The target is the Pre-peptidase C-terminal domain-containing protein from Cystobacterineae, and the binder is a nanobody; residues are numbered straight along each chain.

Target sequence: MQSRMWMSAMVVLVSACGGEVTQEELELGSLKQRLELFQYNATETNTASNTNSATQPIELGVNETVMIGTCGLNGAASDPTNNNVVRLKNPAGVEVTSWGVFSSGCTSFSRVSYTAPAAGVYSIWAGCSSSQSCSGTVSVSKRKGQVTYSALNTNGALLNTYNKQYFFDGGDVIRVSTCTNSSYGASVTSGDTFLRLFKQTSTSTGYTEVALSDNAAGCGTASELTYLVPSAGYYQIRAGCAGNSSCNATFVVYKE

Starting nanobody, our first reference: EVQLVESGGGLVQAGGSLRLSCAASGFTISGYVATWYRQAPGKEREWVAAISILDRTFYADSVKGRFTISRDNSKNTVYLQMNSLKPEDTAVYYCNVWGASYSGSGEQYWGQGTQVTVSS

The predicted pose of the binder on its target:
Amino acid sequence: MQSRMWMSAMVVLVSACGGEVTQEELELGSLKQRLELFQYNATETNTASNTNSATQPIELGVNETVMIGTCGLNGAASDPTNNNVVRLKNPAGVEVTSWGVFSSGCTSFSRVSYTAPAAGVYSIWAGCSSSQSCSGTVSVSKRKGQVTYSALNTNGALLNTYNKQYFFDGGDVIRVSTCTNSSYGASVTSGDTFLRLFKQTSTSTGYTEVALSDNAAGCGTASELTYLVPSAGYYQIRAGCAGNSSCNATFVVYKE
Amino acid sequence: EVQLVESGGGLVQAGGSLRLSCAASGFTISGYVATWYRQAPGKEREWVAAISILDRTFYADSVKGRFTISRDNSKNTVYLQMNSLKPEDTAVYYCNVWGASYSGSGEQYWGQGTQVTVSS
């Protein structure tokens, strides 16, 4: 109860999850995250399409997938009154915006999903859906992985799981999801998913569970978790199904 | 007053080299993205090369391996070294400099352009 409440509070207050991180590690993680975040104020942007718009460069690699927005991402913040709009332009200045499906509480134009066909410096444009003023914080979530799996008799992702691990630095926020509505590239083909996240505790073989998700709000039988990384290391996703049922799904891993 | 001034263009034979310079005044270039574009007569402006705030370099496929973008912060100048030039590289080359704008009043800065002509 206490460890789950502490982690639950940290998940709700994402920036404070994992209180054993040193002050210096937390500040470094926050600085790195802020380089991929920007807070803006704008007016008369004509839906983030003109030079009144706020702008931020973002480097993308070949085939790199991102979610960019003011809503539904770690560190994102929407205007309390007016609707935010986010657009993306390629290095040639051509708009490549694709507004994706978003979770409840997000407006239609507040988040972009994109897979870059070429490496380069892209431009995030942020503004407002009306001629009025608005403010927001744009967050960037970069995909580390997309994995299709089938599982059976996993006892709620405790065994017979599909396992995949990735390296994360302290201060990173991990998003793992099978939820199409909130995480670009995720899906459930059949069944009810269950996800668990483990931290590798040594270079040999130890693992400690740090997060789980059975059903996420707004995701039906799909799963989604976020976790603030307190220290650099390998983090292992264990993907399964609810109870001892079968399921087929694609989970995605984002760094937020 | 903010200015970007390109120089180093000219006439060169195919296979030759030129180095373009983009000198900034009125602001410090080190905190910005710098991009080279080019435009041939009757064609759309096309992206050529970029150097990010972190000094990572990116190139269009048509120039990769032949052109090198660089920045010298002590001279407040961006360079485009162009080697193995082809007649297809004939264009006016423009320097563009831009960065984050958080107030909704950001603008990109453009130079006047410098002509590069590559003869066969």

Every structure here is a computed model, and wherever I speak of binding getting better or worse, that is a calculation's forecast, not a laboratory measurement.

### Round 1: leucine in place of Tyr102

We began in CDR3, the nanobody's third binding loop, with leucine in place of Tyr102. The tyrosine lay against the target's Phe38, hydrogen-bonded to Gln56, and paired backbone to backbone with Asn41.

Judged against the reference, the leucine variant's predicted hold on the target was far looser, so the reference stayed. The model gave no placement of Leu102 that we could trust. Leucine is greasy enough for Phe38, but it has no aromatic ring and cannot hydrogen-bond to Gln56, which probably counted against it.

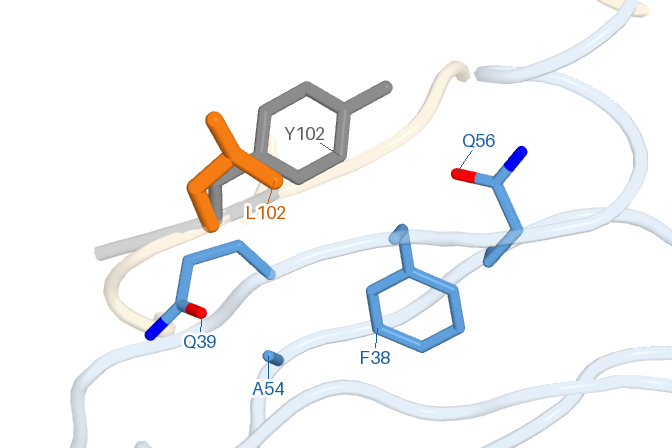
Leucine in place of Tyr102, with the old side chain in gray, the new one in orange and target residues Phe38, Gln39, Ala54 and Gln56 in blue. Throughout, dashed lines are the polar contacts of just the one model drawn; the text counts only contacts that most of the models share.

### Round 2: tyrosine in place of Arg56

Next came CDR2, with tyrosine in place of Arg56. The arginine rested on the target's Glu59 and formed a salt bridge with it.

In this binder, the change was predicted to reduce binding sharply, and the reference was unchanged. Again the model settled on no reliable pose. Tyrosine is neutral, so it cannot replace the attraction between arginine's positive charge and glutamate's negative one, and that is the likeliest reason.

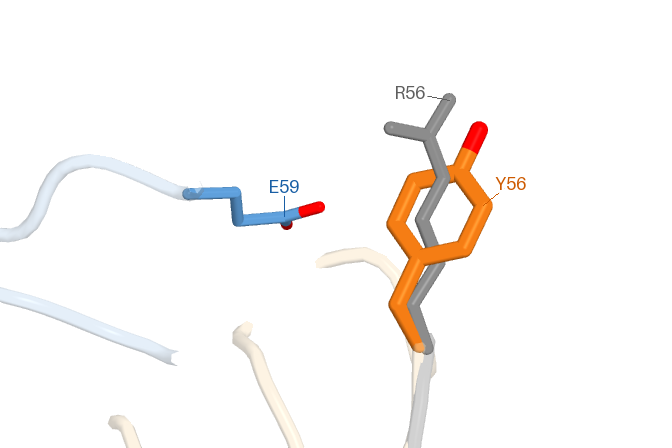
Tyrosine in place of Arg56, laid onto the earlier design's pose, with target residue Glu59.

### Round 3: leucine in place of Ala100

Back in CDR3, this round put leucine in place of Ala100. The alanine made only slight contact with the target's Thr55, Gln56 and Pro57.

In simulations of the complex, the leucine variant bound far less favorably than the reference, which we kept. No dependable position emerged for Leu100. The bigger side chain may simply have been too bulky for this part of the loop, though without a pose that is only a guess.

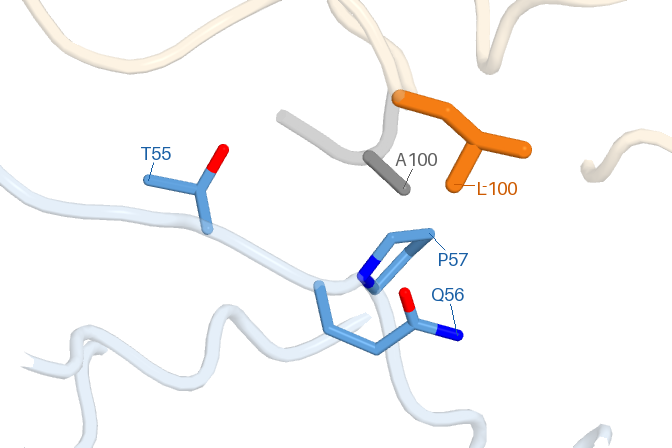
Leucine in place of Ala100, laid onto the earlier design's pose, with target residues Thr55, Gln56 and Pro57.

### Round 4: histidine in place of Phe58

In CDR2 we then tried histidine in place of Phe58. The phenylalanine spread across four target residues: Glu59, Ala119, Gly120 and Val121.

As a result of the histidine, predicted affinity decreased, though less drastically than in the earlier rounds, and the reference held its place. His58 gained a hydrogen bond to Glu59 and still touched Glu59 and Gly120, but it lost Ala119 and Val121. The smaller, more polar ring probably gave up more nonpolar contact than the new hydrogen bond repaid.

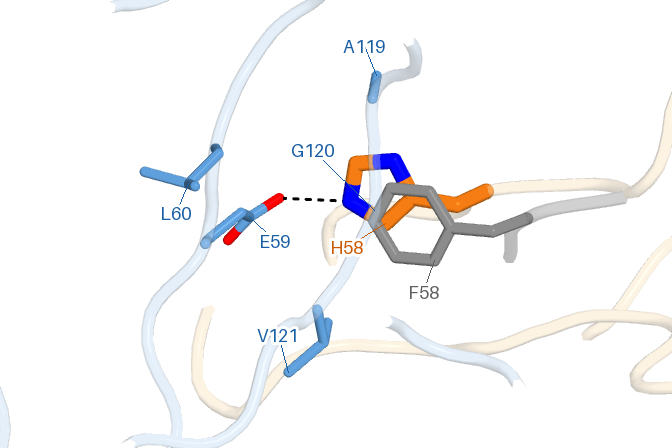
Histidine in place of Phe58, with target residues Glu59, Leu60, Ala119, Gly120 and Val121.

### Round 5: valine in place of Trp98

Here valine stood in place of Trp98 in CDR3. The tryptophan covered the target's Pro57, Val121 and Ser123.

Judged against the reference, the valine variant's grip was predicted to be far looser, and it was set aside. The model could not place Val98 with confidence. Valine is nonpolar too, but much smaller, so it likely could not cover the same surface.

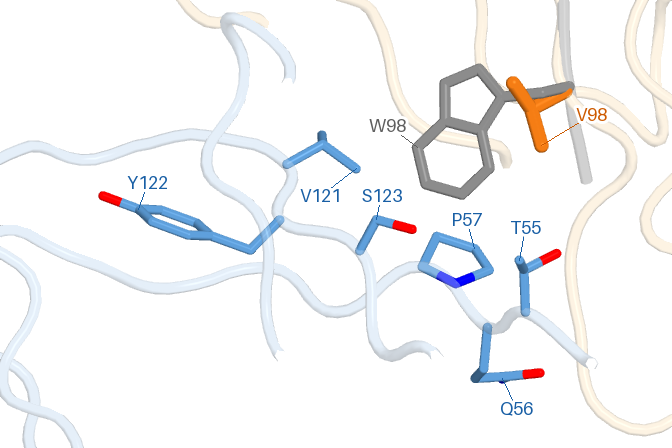
Valine in place of Trp98, laid onto the earlier design's pose, with target residues Thr55, Gln56, Pro57, Val121, Tyr122 and Ser123.

### Round 6: proline in place of Ala100

We returned to position 100, this time with proline in place of Ala100, the residue that only grazed Thr55, Gln56 and Pro57.

In this binder, the change was predicted to boost binding by a wide margin, and the proline variant became the new reference. Pro100 now sat firmly against the target's Pro57, and the neighboring Trp98 also reached Gln56. Leucine had failed here, so nonpolar character alone is not the answer; proline's compact, rigid ring may suit the loop better.

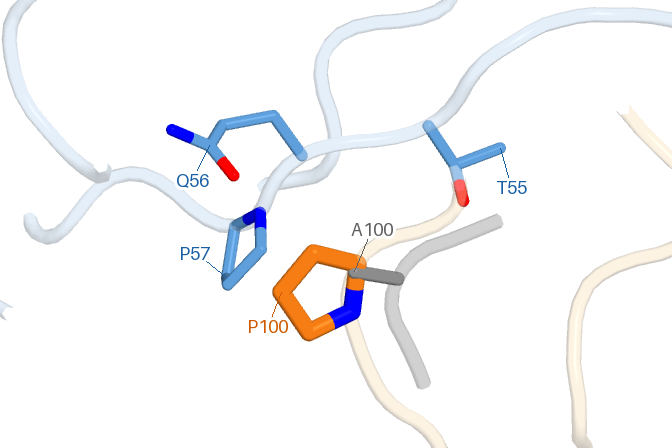
Proline in place of Ala100, with target residues Thr55, Gln56 and Pro57.

### Round 7: arginine in place of Ser105

Further along CDR3, we put arginine in place of Ser105. The serine's contribution was a backbone-to-backbone hydrogen bond with the target's Thr51.

In simulations, the arginine variant bound far less favorably than the reference, so the serine remained. Yet the contacts looked no poorer: Arg105 kept the backbone pairing with Thr51 and added another with Asn52. The listed contacts do not explain this drop.

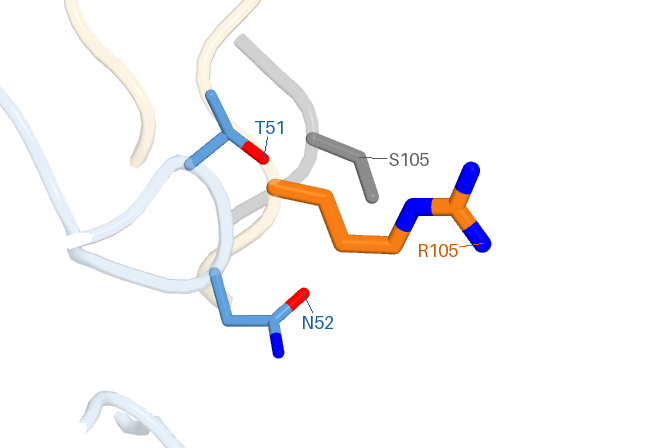
Arginine in place of Ser105, with target residues Thr51 and Asn52.

### Round 8: tyrosine in place of Phe58

Position 58 came up again, now with tyrosine in place of Phe58, which still lay across Glu59, Ala119, Gly120 and Val121.

As a result of the tyrosine, predicted affinity increased, and this variant became the reference. Tyr58 kept all four contacts and added a hydrogen bond to Glu59. Set beside the histidine, this suggests that the polar group helps when the broad aromatic contact survives with it.

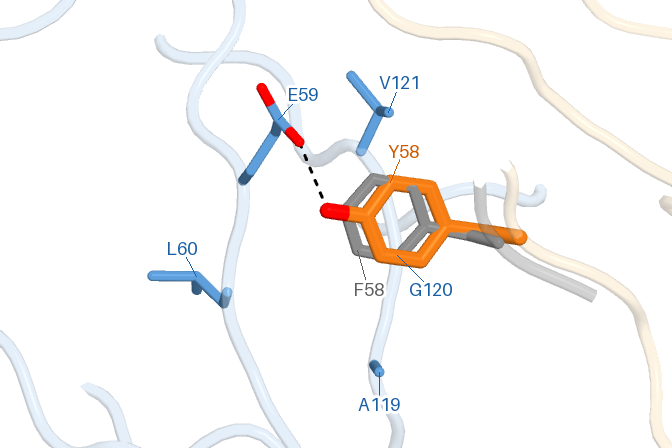
Tyrosine in place of Phe58, with target residues Glu59, Leu60, Ala119, Gly120 and Val121.

### Round 9: isoleucine in place of Val33

CDR1 had its turn with isoleucine in place of Val33. The valine touched the target's Pro57 and Val121.

Judged against the reference, the isoleucine variant's predicted hold was looser, and the valine stayed. Ile33 touched the same two residues, but the whole pose shifted. Trp98 gained Thr55, Pro100 gained Leu35, and Ser101 gained a backbone hydrogen bond to Gln56. Against that, Tyr37 lost its hydrogen bond to the backbone of Pro91, Trp47 lost Ala92, and Ser52 lost its hydrogen bond to Glu59. The slightly larger side chain may have nudged the nanobody out of its better position.

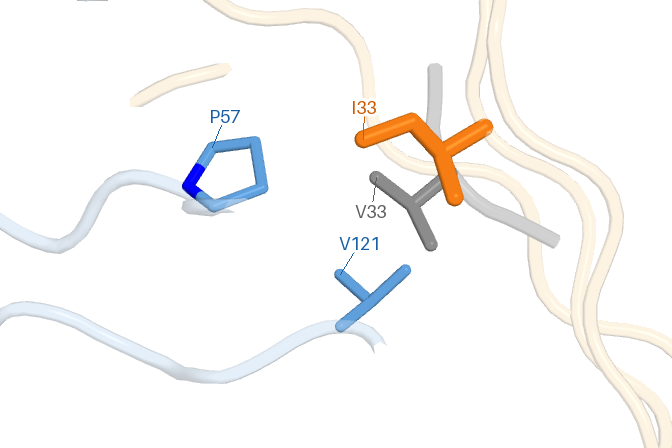
Isoleucine in place of Val33, with target residues Pro57 and Val121.

### Round 10: tryptophan in place of Tyr102

This round set tryptophan in place of Tyr102. In the reference of the time, the tyrosine touched the target's Arg34, Phe38 and Gln56, hydrogen-bonded to Gln56, and paired through its backbone with Asn41.

In this binder, the change was predicted not to alter binding noticeably, so the reference was retained. Trp102 reproduced every one of those contacts. Like tyrosine, and unlike leucine, it has an aromatic ring and can hydrogen-bond, which probably explains the even result.

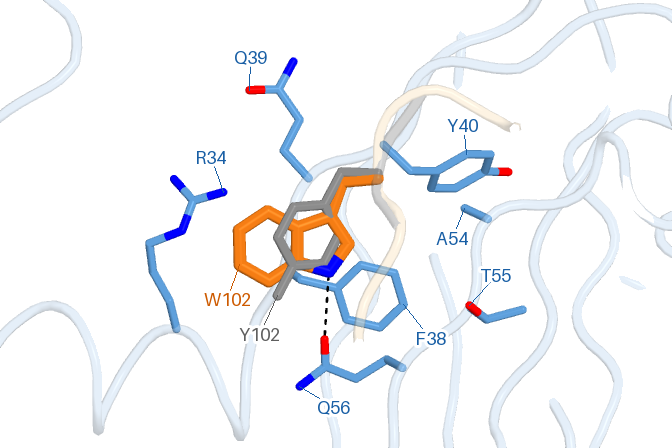
Tryptophan in place of Tyr102, with target residues Arg34, Phe38, Gln39, Tyr40, Ala54, Thr55 and Gln56.

### Round 11: lysine in place of Ala50

In CDR2 we tested lysine in place of Ala50, a small residue just brushing the target's Val121.

In simulations, the lysine variant bound far less favorably than the reference, and the alanine stayed. The model offered no convincing pose. A long, charged side chain is a poor match for a tight spot beside a nonpolar valine, which is the probable trouble.

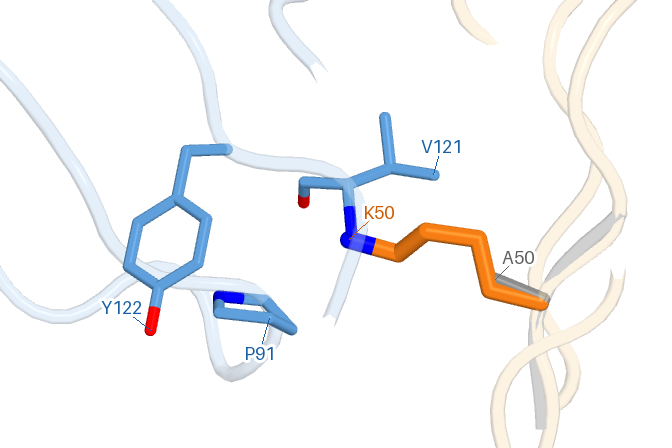
Lysine in place of Ala50, laid onto the earlier design's pose, with target residues Pro91, Val121 and Tyr122.

### Round 12: alanine in place of Gly99

Now a very small change in CDR3: alanine in place of Gly99. The glycine's backbone hydrogen-bonded to the target's Thr55.

As a result of the alanine, predicted affinity fell steeply, and the glycine was kept. Once more the complex could not be modelled with confidence. Alanine adds just one methyl group, but it is less flexible than glycine, so the loop may have lost a shape it needed.

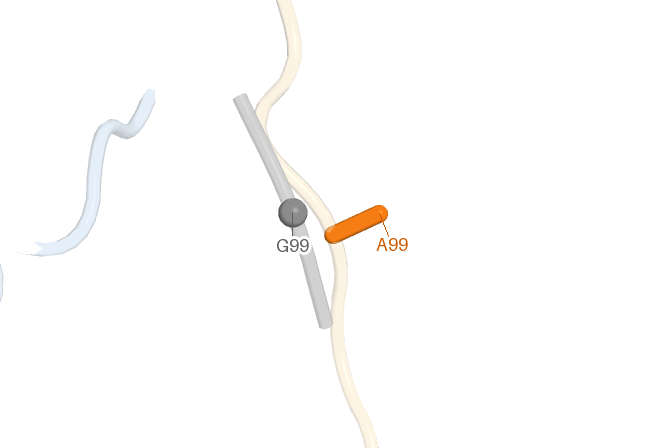
Alanine in place of Gly99, where no target residue lies close enough to be drawn.

### Round 13: glutamine in place of Gly106

Near the end of CDR3, glutamine went in place of Gly106, which scarcely met the target's Thr51.

Judged against the reference, the glutamine variant's predicted hold was firmer, and it became the new reference. Gln106 lay against Thr51, Thr55 and Trp125, paired through its backbone with Thr51, and used its side chain to hydrogen-bond to the backbone of Ser53. There was a price: the binder's Ile53 lost the target's Leu31, and Gly99 lost its backbone hydrogen bond to Thr55. The new polar contacts plausibly outweighed those losses.

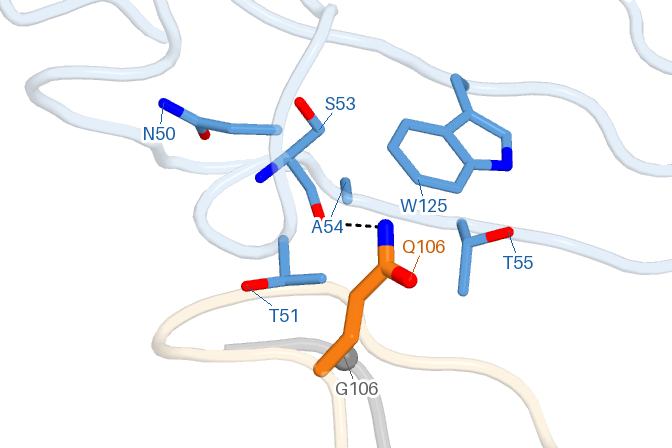
Glutamine in place of Gly106, with target residues Asn50, Thr51, Ser53, Ala54, Thr55 and Trp125.

### Round 14: tyrosine in place of Gln106

We stayed there and put tyrosine in place of the new Gln106, with its contacts to Thr51, Thr55 and Trp125 and its hydrogen bond to the backbone of Ser53.

In this binder, the change was predicted to reduce binding severely, so the glutamine stayed. Tyr106 kept the backbone pairing and all three packing contacts, losing only the hydrogen bond to Ser53. That loss probably mattered, but it hardly seems enough to account for so large a fall.

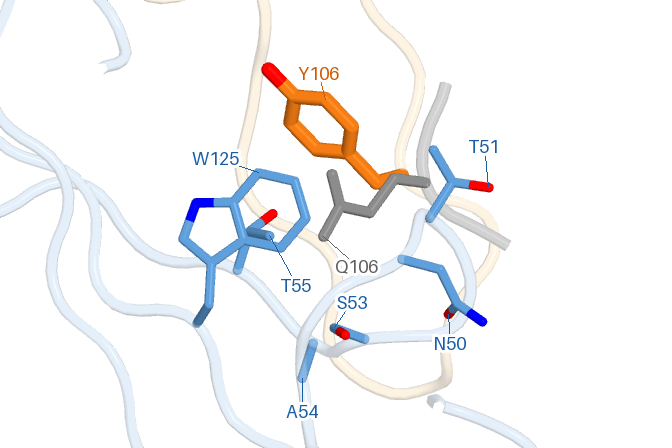
Tyrosine in place of Gln106, with target residues Asn50, Thr51, Ser53, Ala54, Thr55 and Trp125.

### Round 15: leucine in place of Trp98

Trp98 was revisited, with leucine in its place. By now the tryptophan rested on the target's Gln56, Pro57 and Ser123.

In simulations, the leucine variant bound far less favorably than the reference, which was left as it was. No trustworthy pose appeared. Leucine is larger than valine but still lacks tryptophan's broad aromatic surface, the likely shortfall in both variants.

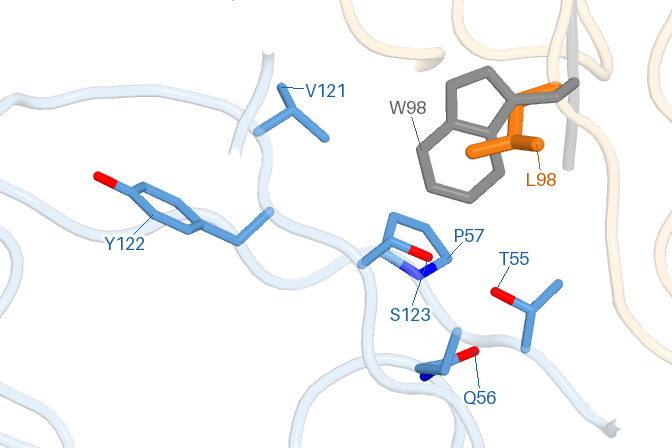
Leucine in place of Trp98, laid onto the earlier design's pose, with target residues Thr55, Gln56, Pro57, Val121, Tyr122 and Ser123.

### Round 16: serine in place of Arg56

This round placed serine at position 56, where Arg56 lay against Glu59 and held it in a salt bridge.

As a result of the serine, predicted affinity decreased, and the arginine was kept. Ser56 did hydrogen-bond to Glu59, but the salt bridge was gone, and Tyr102 no longer rested on Gln56. A short, neutral side chain likely made a weaker partner for the glutamate.

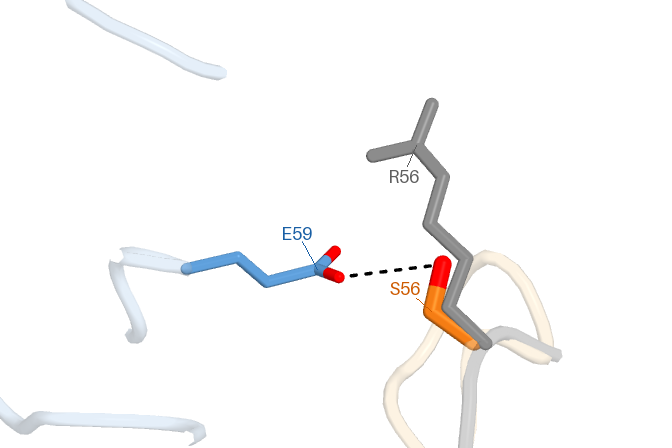
Serine in place of Arg56, with target residue Glu59.

### The design we ended with

That was the last round. The best design was the reference from round 13, carrying proline at 100, tyrosine at 58 and glutamine at 106. It was predicted to bind far better than the starting nanobody.

Final nanobody: EVQLVESGGGLVQAGGSLRLSCAASGFTISGYVATWYRQAPGKEREWVAAISILDRTYYADSVKGRFTISRDNSKNTVYLQMNSLKPEDTAVYYCNVWGPSYSGSQEQYWGQGTQVTVSS

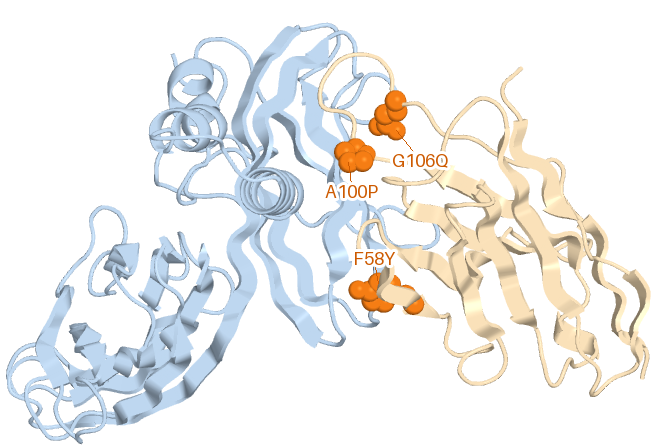
The whole final complex, target in pale blue and binder in pale orange, with the side chains that differ from the start shown as orange spheres.

### What this target asks of a binder

The predictions favor a broad aromatic anchor at position 98, against Gln56, Pro57 and Ser123; valine and leucine both fell far short. Position 102 wants an aromatic residue that can also hydrogen-bond to Gln56, and tyrosine and tryptophan served equally well.

Around the target's Glu59, they favor arginine at 56 for its charge, and tyrosine at 58, which joins a hydrogen bond to wide contact with Ala119, Gly120 and Val121. At 106, glutamine did best, reaching the backbone of Ser53.

Elsewhere, fit seems to rule. Proline at 100 helped where leucine hurt, and the predictions favor keeping valine at 33, alanine at 50 and glycine at 99. Avoid extra bulk or charge at these tight positions, and avoid arginine at 105, even though the contacts do not show why.